Nanobody mutations at an interface with ParB

The starting design was a nanobody (VHH) modelled against the bacterial chromosome partitioning protein ParB, of which the sequence used may be a single domain. All structures and binding effects described here were inferred by computation, and none was observed in an experiment.

Target sequence: MRQQYHFRRDARGLLAWDVHRLVRLARELPVQRVPLSQIRELNEAYWFSDAHPTTQDIIDHMRLVQEADLAYPIILCPDGRVMDGMHRVSKAVLNGDADVAAVRLTSMPEPDYVNVEPDDLPYDDPENLT

Starting nanobody: QVQLVESGGGMVQPGGSLRLSCAASPFTFSLYKMSWVRRAPGKGPEWVSTISDDGSSTDYADSVKGRFTISRDNAKNTLYLQMNSLKPEDTALYYCVKKLFRIHILMIYWGQGTQVTVSS

Predicted structure:
């Protein structure tokens, strides 16, 4: 079972979104094919800090890429930035695909939490993790 | 894929003790803090305890302080929860939880849980 949050920082501090909520918001929106060349995060630090990743960090994300299911569209914010699905993007690159299925949110959802440390974020009900 | 397999649950009378175990694989267990989370019937999930990667720091929910002890054996890739002075309100499904936090993502991995039932 797996639960996920997405993070960004801005002038308000650390912003967090529950990915289950992002998926619900995206469900009513059309799926589009987005060229991988437009996914700016491929050329940015997305998972790792300024410190270099360890070999185990790389293996952890390689496993998530192998497990990724491209039948599920990635979620982009209104500015085309990835909010969910960076492992799916990575898998599409490794497959040699030109694009990836995506849903682009029409407005930026308010964060679920502001300035809550990752360790303090709520657990979902485990019966809802499938 | 991450596997967290809890064991050691069962039925006990109030005041009894149980020791829960969680076998972790195939990640490098010693690099990660680990937690126990429980879910009682009809209630939402409740954090119980967290232990640092090397075991040097532990933290507990107020409801279990002094009764429960979290520990780990990094050579055996195993997380433990010693539960003493058990109360009926400790009845719950107990989950072993691993967190992976990076710049833009927090991933929370759960085991399947082990049932603890405290009743007379």
């Amino acid at each position: 079972m797996r639960q996920q949050y997405h993070f960004r920082r801005d002038a308000r501090g650390l912003l967090a979104w529950d990915v289950h909520r992002l998926v619900r918001l995206a469900r009513e929106l059309p799926v589009q094919r987005v060229p991988l060349s437009q996914i700016r995060e491929l050329n940015e630090a997305y998972w790792f800090s300024d410190a270099h990743p360890t070999t185990q960090d790389i293996i952890d994300h390689m496993r998530l890429v192998q497990e990724a299911d491209l039948a599920y569209p990635i979620i982009l914010c209104p500015d085309g930035r990835v909010m969910d699905g960076m492992h799916r993007v990575s898998k599409a690159v490794l497959n040699g695909d030109a694009d990836v299925a995506a849903v682009r949110l029409t407005s930026m959802p308010e964060p679920d939490y502001v300035n809550v440390e990752p360790d303090d974020l709520p657990y979902d009900d485990p019966e809802n993790l499938t | 894929q991450v596997q967290l397999v809890e064991s050691g649950g069962g039925m006990v009378q109030p005041g009894g003790s149980l020791r829960l175990s969680c076998a972790a694989s195939p990640f490098t267990f010693s690099l990660y803090k680990m937690s126990w989370v429980r879910r009682a019937p009809g209630k939402g999930p409740e954090w119980v305890s967290t232990i640092s990667d090397d075991g040097s720091s532990t933290d507990y929910a107020d409801s279990v302080k002094g009764r429960f002890t979290i520990s780990r054996d990094n050579a055996k890739n195993t997380l433990y929860l010693q539960m003493n002075s058990l109360k009926p309100e400790d009845t719950a499904l107990y989950y072993c939880v691993k967190k992976l936090f990076r710049i833009h993502i927090l991933m929370i991995y759960w085991g399947q849980g082990t049932q603890v039932t405290v009743s007379s």

Residues are numbered sequentially along each chain, without an antibody numbering scheme. The binder's CDR3 lay alongside the target's N-terminal strand, with His104, Leu106 and Ile108 pairing backbone to backbone with target Phe7, Tyr5 and Gln3. Binder Arg102 and Ile103 met the target loop around Trp47, while CDR1 rested on the target helix bearing Gln56 and Asp60. Binder Lys33 and Lys99 formed salt bridges with target Asp119, and framework residues covered target Tyr123 and the acidic stretch after it.

Every mutation was in the binder, and each mutant was compared with the parent, meaning the best design up to that point.

1. Leu106→Val, in CDR3, was predicted to impair binding. The leucine had lain against target Tyr5, Phe7 and Pro118. The mutant could not be placed reliably, so its contacts are unknown, but the shorter valine may have filled this hydrophobic space less well.

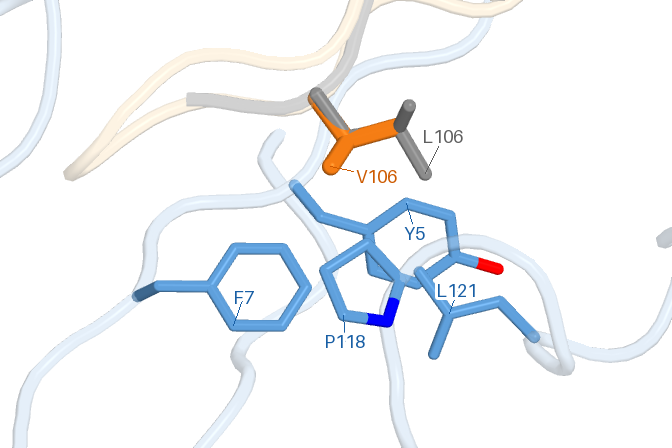
Leu106→Val, with the old side chain in gray, the new one in orange, and target Tyr5, Phe7, Pro118 and Leu121 in blue. Here and below, any dashes link polar atoms that lie close in one sampled model; some don't hold up in repeat predictions, and the text doesn't count them.

2. Val97→Trp, at the base of CDR3, was strongly disfavored by the calculation. Valine had only grazed target Tyr123, and no trustworthy arrangement of the complex emerged with tryptophan. The bulky indole plausibly crowded the binder residues gathered around that tyrosine.

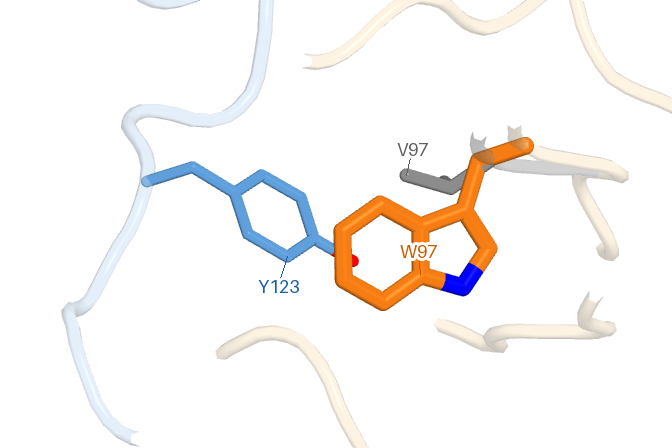
Val97→Trp beside target Tyr123.

3. With Pro26→Gly + Phe101→Gly, computed binding went down. The CDR1 proline had scarcely reached target Arg63, whereas the CDR3 phenylalanine had rested on target Phe7 and Pro118. The mutant's placement was uncertain. Glycine removes packing surface and loosens a loop, so either mutation could have contributed.

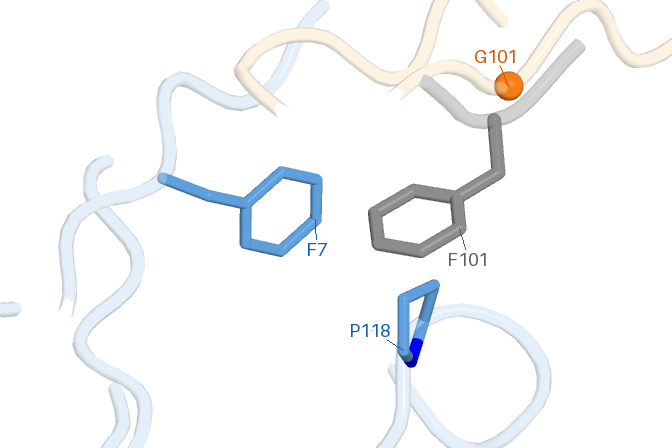
Phe101→Gly with target Phe7 and Pro118.

4. Ile103→Lys, in CDR3, was predicted to improve binding. Lysine kept the backbone hydrogen bond with target Trp47 and the packing against target Trp47 and Ser49. It exchanged contact with target Phe48 for Tyr46 and added a hydrogen bond to the backbone of target Ala45. A long aliphatic stem ending in an amine probably suited a loop offering both aromatic rings and backbone carbonyls. This mutant became the parent.

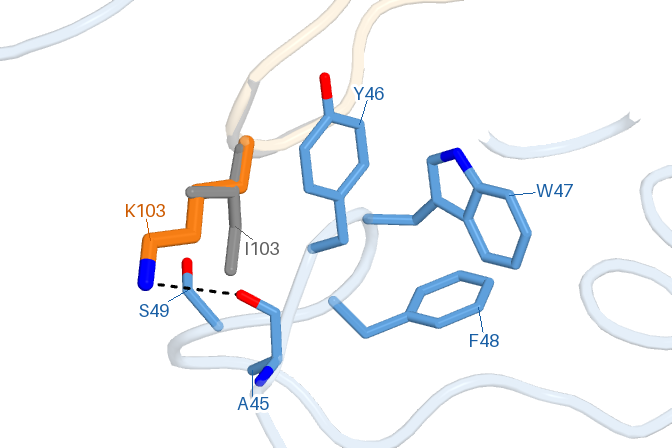
Ile103→Lys against target Ala45, Tyr46, Trp47, Phe48 and Ser49.

5. The modelled interface deteriorated sharply with Lys33→His + Lys99→Asn. In CDR1, Lys33 had formed a salt bridge with target Asp119, while histidine held no lasting contact. In CDR3, Lys99 had hydrogen-bonded to and leaned on target Tyr123, which asparagine hardly reached. Losing length and positive charge beside an acidic segment was the likely cause, though the cost cannot be divided between the mutations.

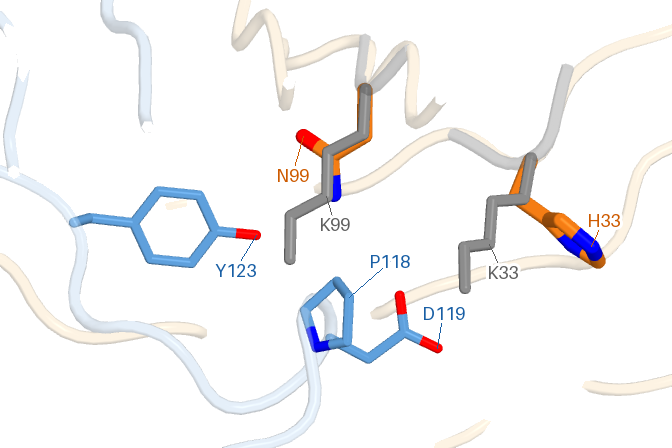
Lys33→His + Lys99→Asn near target Pro118, Asp119 and Tyr123.

6. Leu106→Val, now made in the parent carrying Lys103, was again disfavored by the calculation. This time the contacts could be read: valine kept the backbone pairing with target Tyr5 and touched target Phe7 and Pro118, but no longer packed against Tyr5. Nearby, binder Phe101 left target Phe7 for Asp119, and binder Arg102 gained a hydrogen bond to target His61. These gains apparently did not make up for leucine's reach.

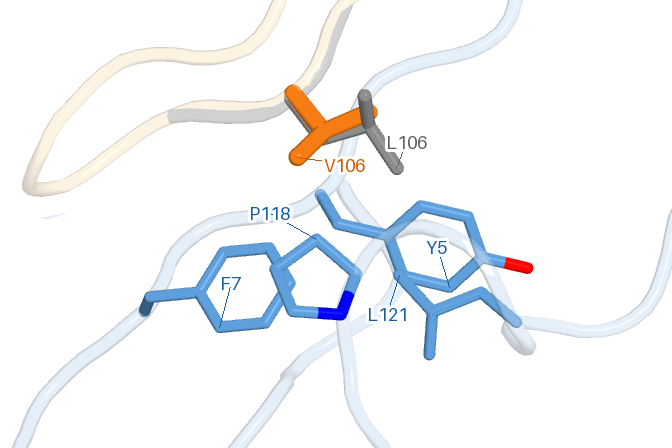
Leu106→Val among target Tyr5, Phe7, Pro118 and Leu121.

7. Leu31→Val, in CDR1, left computed binding about the same. Both side chains lay against target Gln56, suggesting that this contact did not need leucine's full length. The parent was kept.

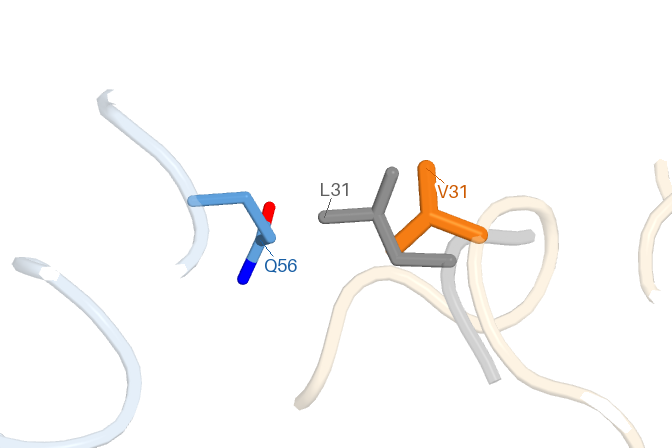
Leu31→Val next to target Gln56.

8. Ile105→Glu + Met107→Ile, both in CDR3, was favored by the calculation. Position 105 shifted its packing from target Gln4 to target Trp47, while Ile107 retained methionine's contacts with target Arg2, Gln4 and Leu64. Binder Lys103 lost its backbone hydrogen bond with target Trp47 in this model. Glutamate may have offered the indole a polar partner, and β-branched isoleucine may have steadied the paired strand, but neither mutation was tested alone. Both were carried forward.

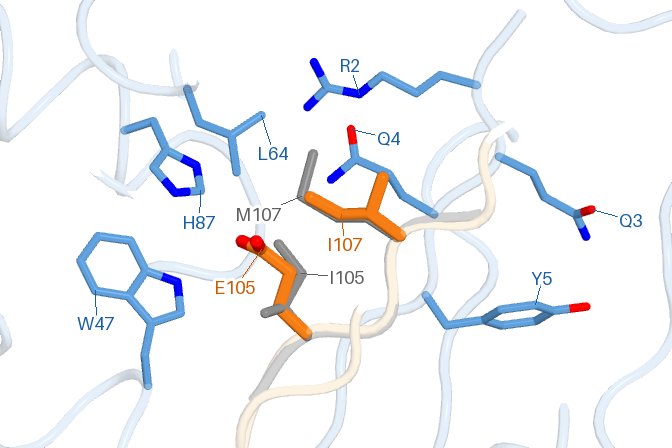
Ile105→Glu + Met107→Ile with target residues including Arg2, Gln4, Trp47 and Leu64.

9. With Phe101→Ile, in CDR3, the modelled interface improved greatly. Isoleucine stayed on target Pro118 and touched target Asp119 in place of Phe7. Its neighbors engaged the target helix more closely: binder Leu100 settled against target Asp60, and binder Arg102 gained a salt bridge to that aspartate and a hydrogen bond to target His61. Binder Lys103 and Leu106 lost packing with target Tyr46 and Pro118, respectively. A more compact hydrophobic residue may have let the whole loop seat better. This mutant became the parent.

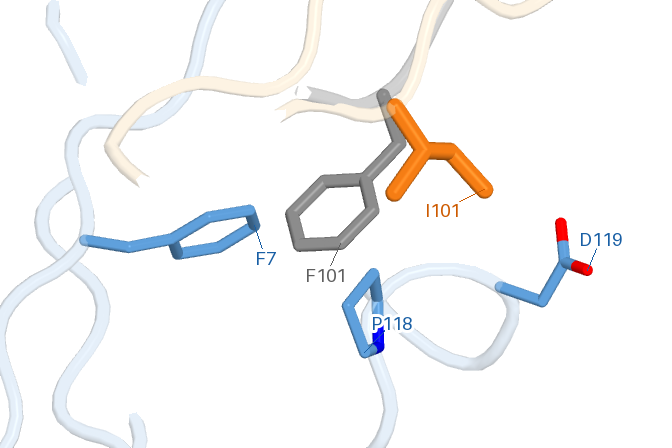
Phe101→Ile beside target Phe7, Pro118 and Asp119.

10. Leu106→Phe was predicted to be damaging. The new residue preserved leucine's contacts with target Tyr5, Phe7 and Leu121 and added Pro118, while binder Pro26 gained packing on target Arg63. However, binder Lys99 lost its hydrogen bond to the backbone of target Asp119, and binder Leu100 and Lys103 came away from target Asp60 and Phe48. The ring seemed to fit at its neighbors' expense. Together with the valine results, this suggested a narrow preference for leucine's size and shape.

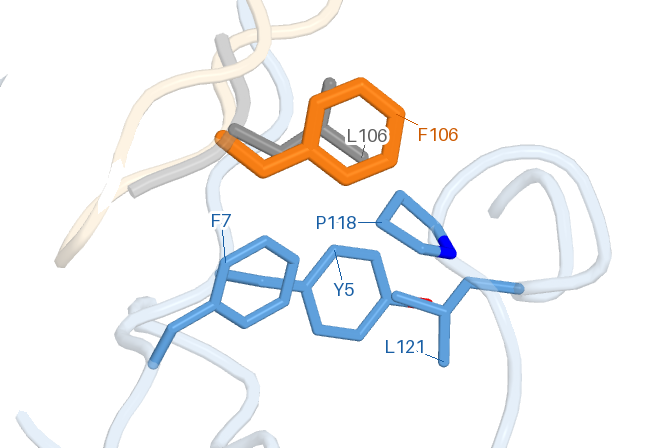
Leu106→Phe among target Tyr5, Phe7, Pro118 and Leu121.

11. Leu31→Ile was predicted to be tolerated, with no clear gain. Isoleucine met target Gln56 as leucine had, so the change in branching appeared unimportant. Elsewhere, binder Ile107 lost contact with target Arg2 at no evident cost. The parent stayed unchanged.

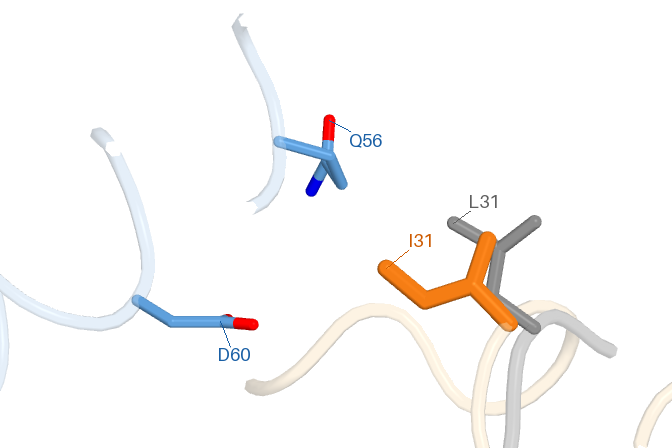
Leu31→Ile near target Gln56 and Asp60.

12. Computed binding went down with Tyr32→Leu, in CDR1. Tyrosine had hydrogen-bonded to target Asp60, whereas leucine, lacking a hydroxyl, found no stable partner. Binder Thr28 and Leu31 also lost their hold on target Gln56, and framework Pro45 left target Asp124, although binder Pro26 gained contact with target Arg63. The tyrosine probably helped anchor CDR1 on the helix.

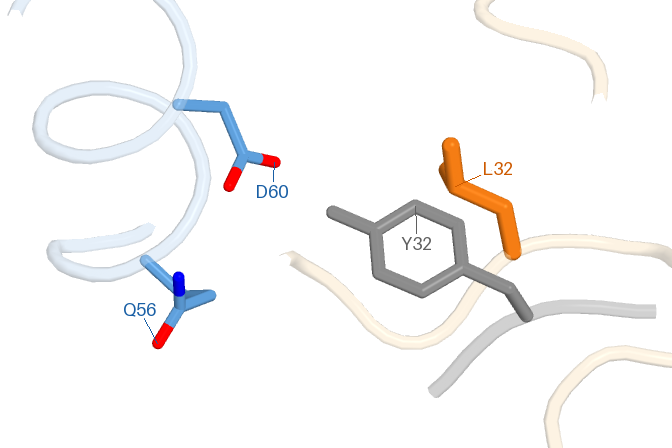
Tyr32→Leu near target Gln56 and Asp60.

13. Pro26→Tyr + Leu31→Tyr, both in CDR1, made little difference to computed binding. Position 26 still only brushed target Arg63, and position 31 still rested on target Gln56. There seemed to be room for the larger rings but little for them to gain, and neither was carried forward.

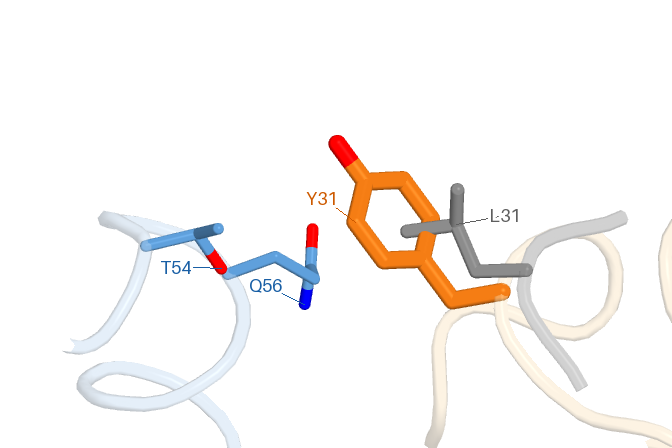
Leu31→Tyr with target Thr54 and Gln56.

14. Glu105→Arg was predicted to impair binding. Glutamate had both hydrogen-bonded to and packed against target Trp47 in this parent. Arginine instead bonded to target Gln4 and the backbone of target Met83, and formed a salt bridge with target Asp84. Meanwhile, binder Arg102 lost its contacts with target His61, and binder His104 lost its backbone pairing with target Tyr46. The new salt bridge was apparently worth less than the interactions given up.

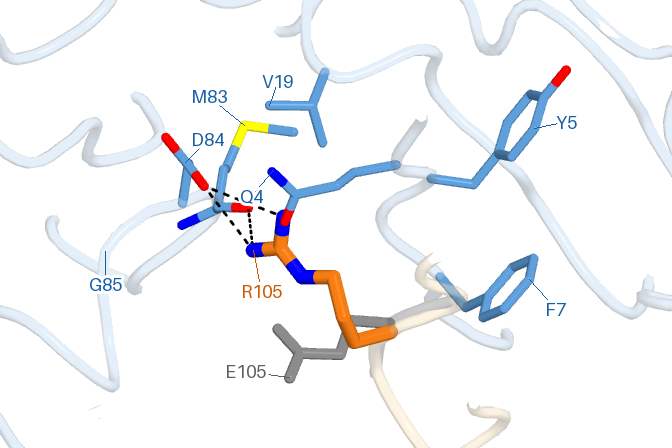
Glu105→Arg with target residues including Gln4, Met83 and Asp84.

15. Pro26→Asn + Glu105→Trp was predicted to be severely damaging. Asn26 made a backbone hydrogen bond to target Arg63, which proline had only skimmed. Trp105 hydrogen-bonded to target Gln4 instead of Trp47 and pressed against target Trp47, His61, Leu64 and His87. Binder Lys103 lost its bond to the backbone of target Ala45, and framework Arg39 lost packing on target Glu127. These contacts do not readily explain so large a drop. Strain from the indole was possible, but its effect was not isolated.

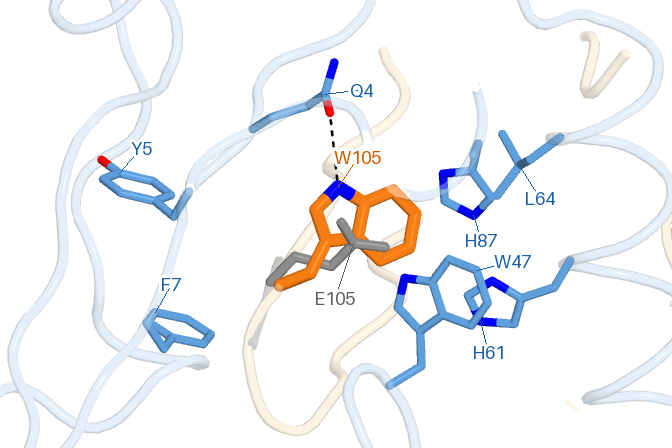
Glu105→Trp with target residues including Gln4, Trp47, His61, Leu64 and His87.

The best design overall was mutant 9, which carried Phe101→Ile + Ile103→Lys + Ile105→Glu + Met107→Ile, all in CDR3. It was predicted to bind far better than the starting design, and its interface was modelled with confidence.

Final nanobody: QVQLVESGGGMVQPGGSLRLSCAASPFTFSLYKMSWVRRAPGKGPEWVSTISDDGSSTDYADSVKGRFTISRDNAKNTLYLQMNSLKPEDTALYYCVKKLIRKHELIIYWGQGTQVTVSS

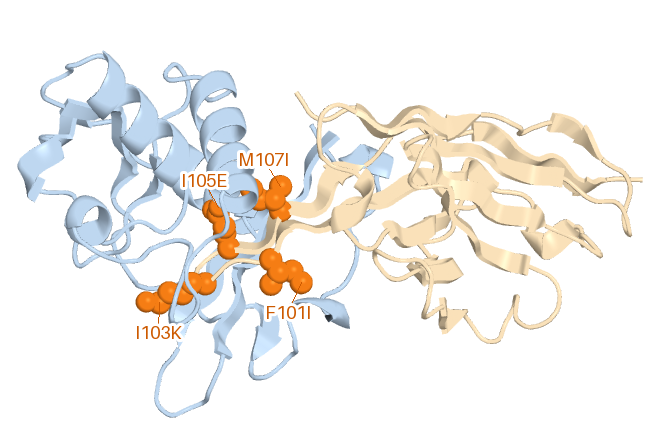
The whole final complex, with the target in pale blue, the binder in pale orange and the side chains that differ from the start as orange spheres.

For this target, the predictions favored a CDR3 that paired with the N-terminal strand through the backbones of binder His104, Leu106 and Ile108, continued by framework Trp110. Along that loop, they preferred a compact hydrophobic isoleucine at 101, a lysine at 103 able to reach the target backbone, and leucine at 106. Glutamate at 105 and isoleucine at 107 were favored as a pair.

Around this core, the favored model met acidic target residues with basic or hydrogen-bonding side chains: binder Arg102 at target Asp57 and Asp60, binder Tyr32 at target Asp60, binder Lys33 and Lys99 at target Asp119, and binder Arg39 at target Asp125 and Glu127. Hydrophobic framework residues covered target Tyr123, while binder position 31 accepted varied shapes.

The predictions argued against tryptophan at binder position 97, valine or phenylalanine at 106, arginine at 105 and leucine at 32. They also disfavored replacing Lys33 and Lys99 together, glycines at both 26 and 101, and asparagine at 26 combined with tryptophan at 105.